Nanobody mutations against the single-stranded DNA-binding protein of Fructobacillus fructosus

Target sequence: MINRVVLTGRLTKDVEVRYTQSGVAVGSFNLAVQRPFKDANGERESDFINAVIWRKAAENFANFTGKGALVAIEGRLQTRN

Starting nanobody, numbered sequentially along the chain: QVKLEESGGGLVQAGRSLRLSCAASEHTSRIYAMGWFRQAPGKERESVAVINLLEGSTSYADSVKGRFTISRDNAKKTLYLQMNSLKPEDTAVYYCAAEYLDGGVQFSWGQGTQVTVSS

The two are predicted to dock like this:
């Protein structure tokens, strides 16, 4: 089944890198994605998307980016309780 | 896969300048950030300078601000690091890196170029 998300947006904070008991890197971040249209007040709202990136890519992503950085990501949509 | 090739490293006296270059392969339109990283013996690799290709903004490590300048020649698809007022503490292997999308967020690293700054 097709499940693909491609976004550009700004990090709301630095990527948080944590490690599992087995030593796997997990990077958590939140992305502000601006909507393509203005609201009734003439302002563009943002959607705030929580995301997770794994392993070496997590460490690299954290080292390349920081709060407020404009980034591009590609991944899979997932729900969590 | 993006391929990166660094050049311009060498031995240089403290206080002098050096310019590093990094040539990127054919997938430049999919690259959205590039940077220079360095690793000194016995230390972890650290970010030196990053250029965001989506908006053109740059960032620098505190230790190099005002001395180093990252830039990119889009026509030649080449990333540069101008290193002025070099210090012995800048001695390291310098790596070019690129961040791009290809079925996910991907990273490519060059093989590194040695910069040695003598007193």

All structures and outcomes here are computer predictions, and none has been measured in an experiment.

1. In the starting design, which serves as the first template, CDR3 residue Gly104 hydrogen-bonds through its backbone to the target's Glu74. What does Gly104→Lys do? Computed binding holds about level, and the template stays. The lysine only grazes Glu74, so placing a positive charge near this acid yields no salt bridge in the model.

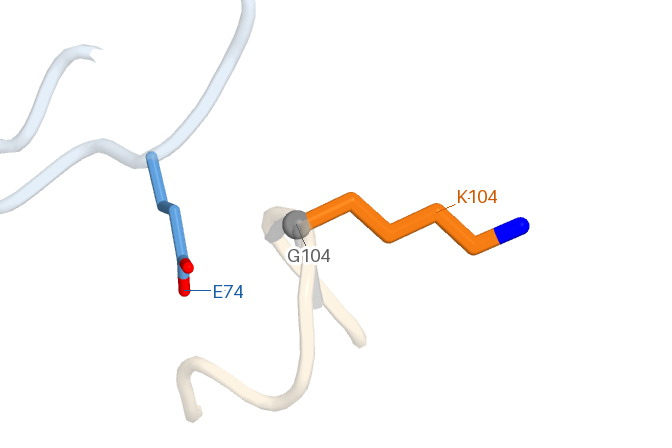
Gly104→Lys beside target Glu74, with the old side chain in gray, the new one in orange and target residues in blue. Only one of the repeated predictions is pictured each time, with dashes for its possible hydrogen bonds; a bond that most other predictions lack is treated as absent in the text.

2. Glu55, in CDR2, forms a salt bridge with the target's Arg10 and rests against its Leu70. How does Glu55→Lys fare? The result is a large predicted loss, and Glu55 stays. The complex can no longer be modelled reliably, probably because reversing the charge turns attraction to Arg10 into repulsion.

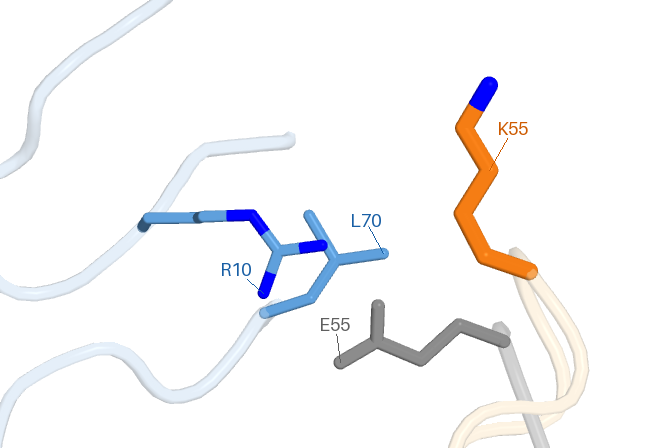
Glu55→Lys with target Arg10 and Leu70.

3. Val105, in CDR3, lies against Ile53 and Ile73 on the target's strands. What follows from Val105→Ile? Computed binding goes up, and this candidate becomes the template. Isoleucine keeps both partners and also reaches Phe61 on the target's helix. Its extra carbon likely fills more of the hydrophobic space between helix and strands.

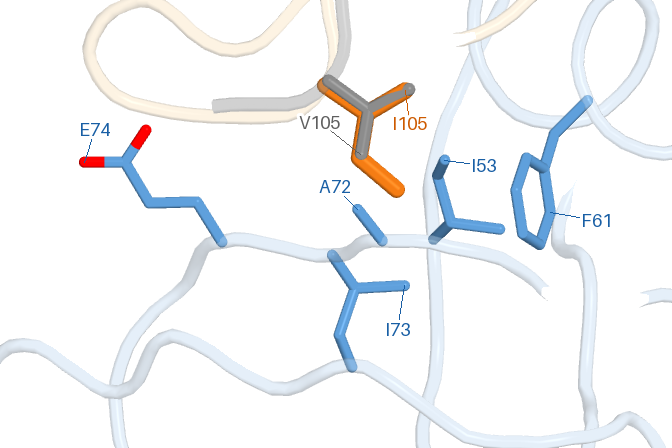
Val105→Ile among target Ile53, Phe61, Ala72, Ile73 and Glu74.

4. The nanobody's Ile105 now touches target Ile53, Phe61 and Ile73. What happens with its isomer, in Ile105→Leu? The mutation is expected to reduce affinity and is dropped. Leucine retains Ile53 and Phe61 but loses Ile73. Valine and isoleucine both branch at the beta carbon, which suggests that this shape helps a side chain meet Ile73.

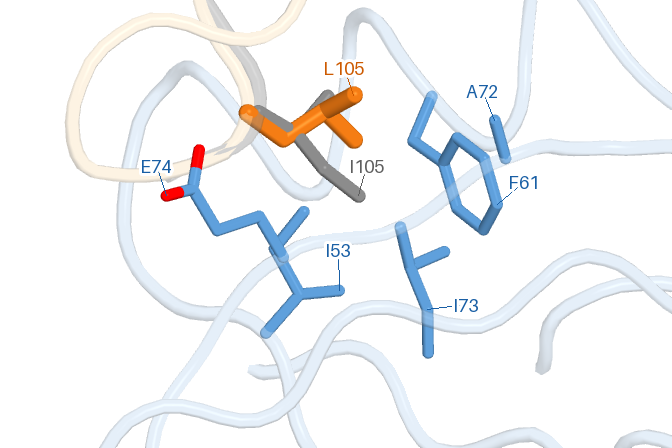
Ile105→Leu among target Ile53, Phe61, Ala72, Ile73 and Glu74.

5. With Ile105 still set against target Ile53, Phe61 and Ile73, what is the effect of Ile105→Ala? Computed binding goes down sharply, so the template keeps isoleucine. No dependable binding arrangement emerges. A lone methyl group presumably leaves empty the hydrophobic space that the larger side chains occupy.

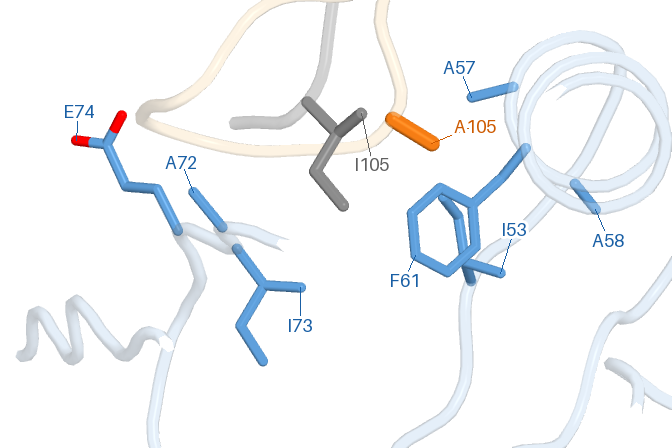
Ile105→Ala, laid onto the earlier design's pose, with target Ile53, Ala57, Ala58, Phe61, Ala72, Ile73 and Glu74.

6. Met34, in CDR1, makes only glancing contact with the target's Phe64. How does Met34→Ile compare with the template? Predicted affinity is essentially unchanged, and Met34 stays. Isoleucine is just as marginal to Phe64, which may be why the exchange matters so little. The nanobody's Leu54 picks up a contact with target Ala72, to no evident benefit.

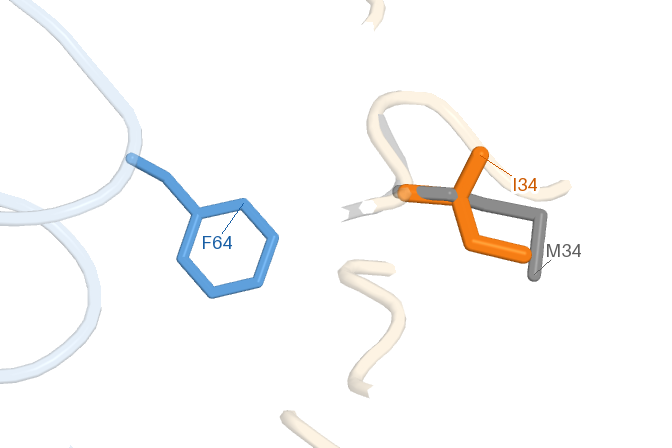
Met34→Ile near target Phe64.

7. Next door in CDR1, Ala33 sits against the target's Phe64. What comes of Ala33→Met? There is no clear predicted gain or loss, and the template keeps alanine. Methionine holds Phe64 and extends to Thr65 in a target loop, but the nanobody's Glu99 loses contact with target Phe61. The two changes may offset each other.

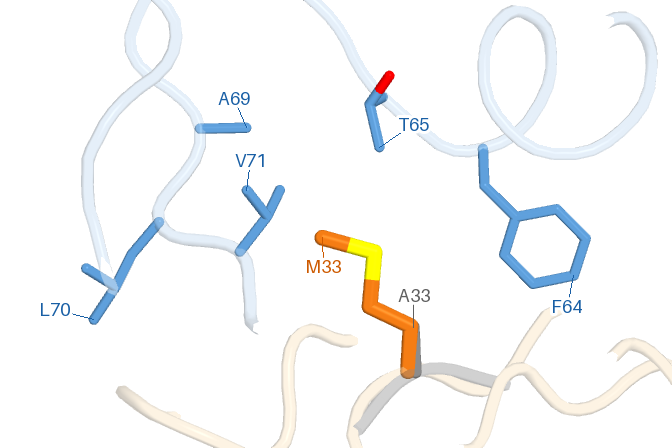
Ala33→Met with target Phe64, Thr65, Ala69, Leu70 and Val71.

8. Phe107, in CDR3, lies along the target's helix, touching Ala57, Asn60, Phe61 and Phe64. What does Phe107→Leu do? It is expected to reduce affinity greatly and is set aside. The model cannot place this candidate on the target with confidence. Leucine is hydrophobic too, but probably lacks the broad, flat surface needed to cover this stretch of helix.

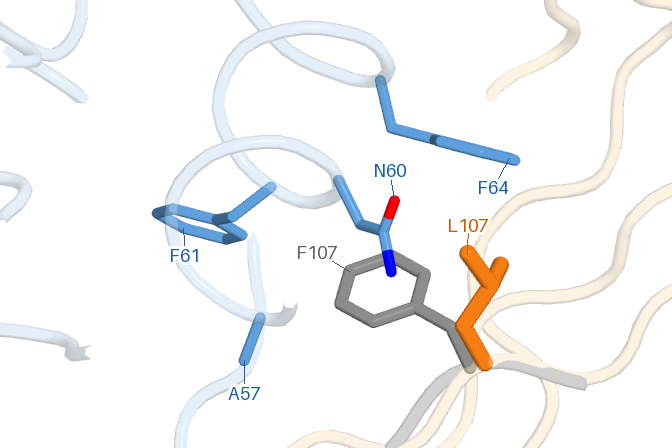
Phe107→Leu with target Ala57, Asn60, Phe61 and Phe64.

9. Ala97, at the base of CDR3, also touches the target's Phe64. Which way, if either, does Ala97→Leu move the prediction? Computed binding goes down, and Ala97 stays. Leucine still meets Phe64, and the nanobody's Asp102 gains a backbone hydrogen bond to target Glu74, but framework residue Trp109 comes away from target Asn60. The added bulk may nudge the nanobody out of its fit against the helix.

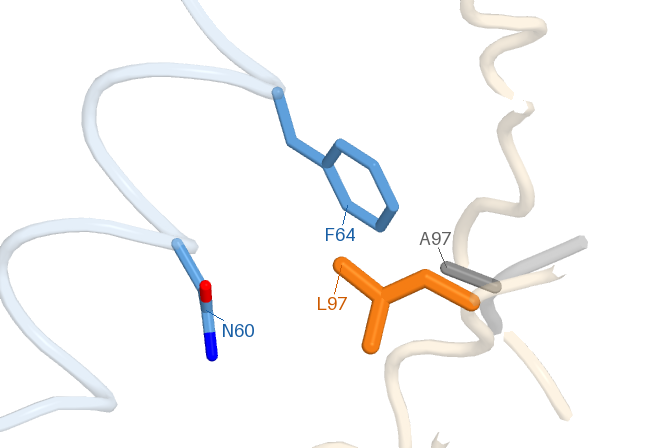
Ala97→Leu with target Asn60 and Phe64.

10. Glu99, in CDR3, rests against the target's Phe61 and Phe64. How does Glu99→Tyr turn out? It brings a predicted gain and is carried into the template. Tyrosine keeps both contacts and adds a hydrogen bond to the backbone of target Ala72. An aromatic ring likely suits these phenylalanines better than a charged carboxylate, while the hydroxyl finds a polar partner on the strand.

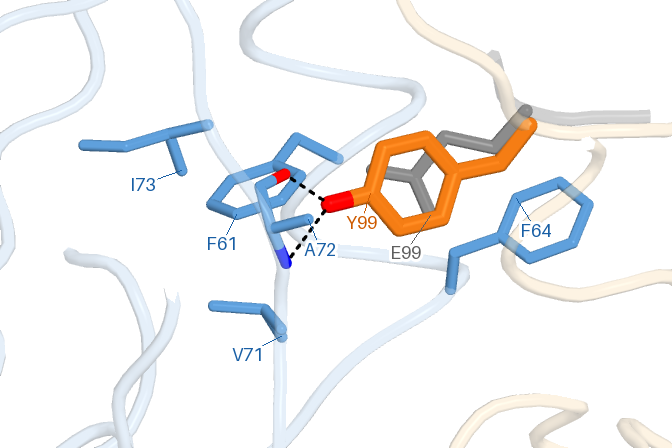
Glu99→Tyr with target Phe61, Phe64, Val71, Ala72 and Ile73.

11. In the template carrying Tyr99, the nanobody's Ala33 still touches target Phe64. What does Ala33→Met do in this setting? The mutation is expected to enhance affinity, and it joins the template. Methionine again spans target Phe64 and Thr65, but this time position 99 keeps its hold on Phe61. Only Tyr99 distinguishes this candidate from the earlier Met33 one, so the benefit of methionine appears to depend on that residue.

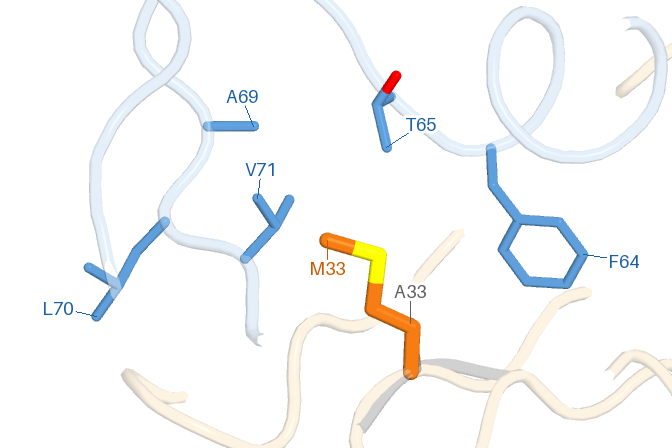
Ala33→Met with target Phe64, Thr65, Ala69, Leu70 and Val71.

12. The nanobody's Phe107 continues to cover target Ala57, Asn60, Phe61 and Phe64. What is the outcome of Phe107→Pro? A large predicted loss follows, leaving the template as it is. The position of the nanobody on the target becomes uncertain. Proline's small ring probably cannot replace the aromatic surface, and its constrained backbone may also distort CDR3.

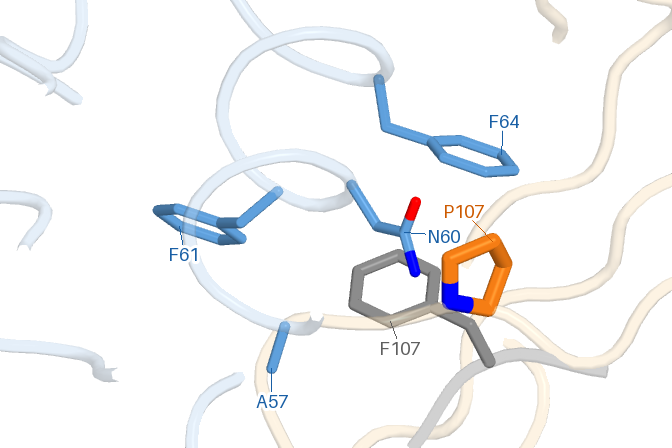
Phe107→Pro, laid onto the earlier design's pose, with target Ala57, Asn60, Phe61 and Phe64.

13. The nanobody's Tyr99 touches target Phe61 and Phe64 and hydrogen-bonds to the backbone of Ala72. What happens when Tyr99→Phe removes its hydroxyl? Computed binding goes down steeply, and tyrosine stays. Phenylalanine keeps Phe61 but loses both the hydrogen bond and the contact with Phe64. The hydroxyl seems to anchor the ring in place, so aromatic character alone does not account for the predicted gain with tyrosine.

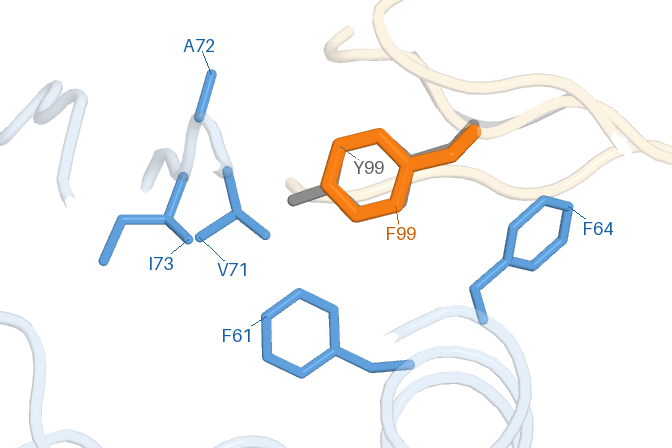
Tyr99→Phe with target Phe61, Phe64, Val71, Ala72 and Ile73.

14. How does Phe107→Gln fare, putting an amide where the nanobody's ring meets target Ala57, Asn60, Phe61 and Phe64? Predicted affinity falls a long way, and the candidate is discarded. It yields no trustworthy model of the complex. Glutamine could in principle hydrogen-bond to Asn60, but like leucine and proline it lacks the aromatic face that this largely nonpolar patch appears to need.

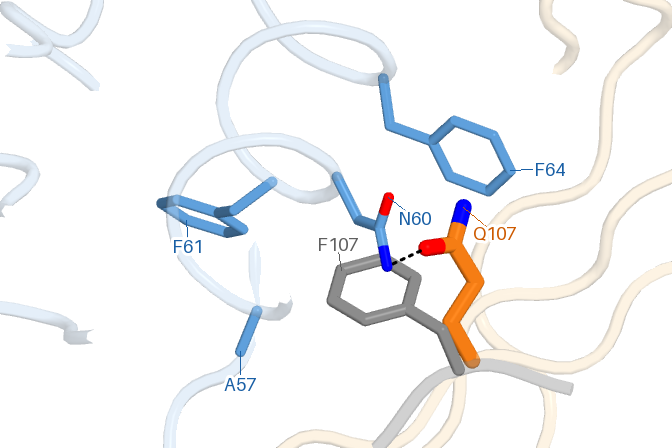
Phe107→Gln with target Ala57, Asn60, Phe61 and Phe64.

15. Met33, in CDR1, reaches the target's Phe64 and Thr65. What does Met33→Pro do? The predicted loss is large, so Met33 remains. Proline touches Phe64 but not Thr65, and the nanobody's Trp109 loses target Asn60. Alanine does not reach Thr65 either, so short reach is unlikely to be the whole reason. Proline's rigid backbone and missing amide hydrogen may disturb the structure around CDR1.

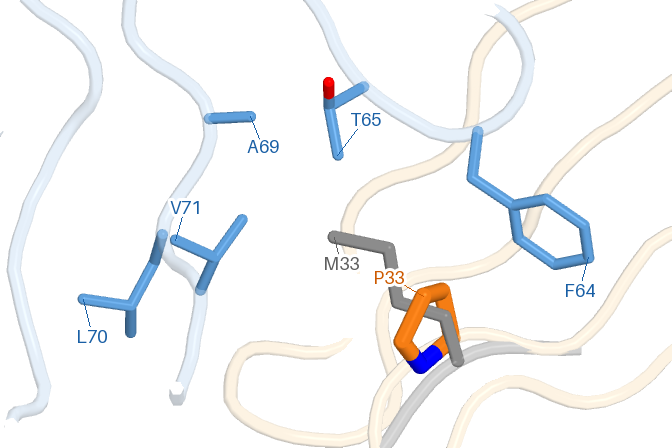
Met33→Pro with target Phe64, Thr65, Ala69, Leu70 and Val71.

16. Asp102, in CDR3, only brushes the target's Glu74. What is the effect of reversing its charge with Asp102→Arg? Computed binding hardly moves, and the template keeps aspartate. Arginine also stays at the fringe of Glu74 and forms no salt bridge. This side chain is probably too loosely engaged for its charge to matter.

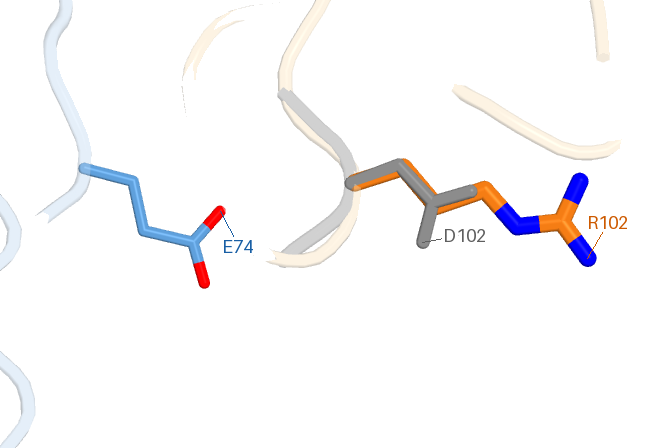
Asp102→Arg near target Glu74.

17. Tyr32, in CDR1, lies against the target's Ala72. What follows from Tyr32→Ser? Predicted affinity stays about the same, and Tyr32 is retained. Serine makes only faint contact with Ala72, which suggests that the tyrosine's packing there contributes little.

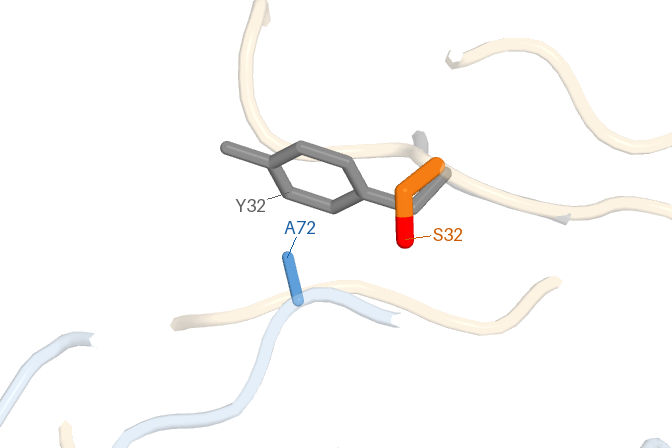
Tyr32→Ser near target Ala72.

The best design overall combines Val105→Ile, Glu99→Tyr and Ala33→Met. Its interface is modelled with confidence, and its computed binding is far above that of the starting nanobody.

Final sequence: QVKLEESGGGLVQAGRSLRLSCAASEHTSRIYMMGWFRQAPGKERESVAVINLLEGSTSYADSVKGRFTISRDNAKKTLYLQMNSLKPEDTAVYYCAAYYLDGGIQFSWGQGTQVTVSS

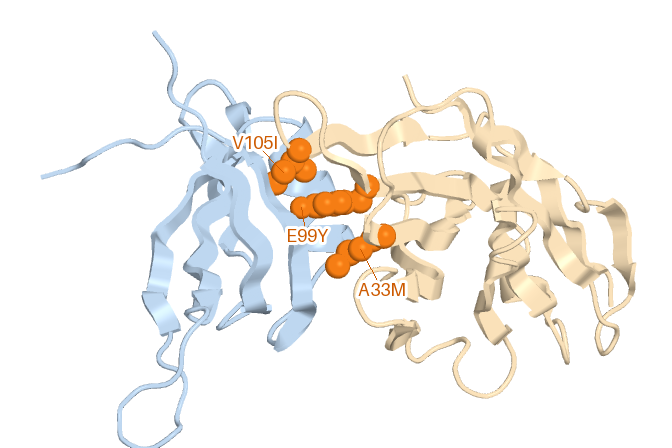
The whole final complex, with the target in pale blue, the nanobody in pale orange and the side chains that differ from the start as orange spheres.

The predictions favor a binder that covers the target's helix around Phe61 and Phe64 and reaches the neighboring strands. On the nanobody, that means phenylalanine at 107 along the helix, and isoleucine at 105, whose branched hydrophobic shape meets target Ile53, Phe61 and Ile73. Position 99 does best with tyrosine, offering a ring to the phenylalanines and a hydroxyl to the backbone of target Ala72. With Tyr99 present, the long, flexible methionine at 33 is favored against target Phe64 and Thr65. Position 55 is best left acidic opposite target Arg10, and position 97 small.

The same predictions argue against lysine at 55, leucine at 97, proline at 33, removing the hydroxyl of Tyr99, leucine or alanine at 105, and replacing the aromatic ring at 107. Nanobody positions 32, 34, 102 and 104 tolerate the mutations tried, and positive charge at 102 or 104 earns no predicted gain from the target's Glu74.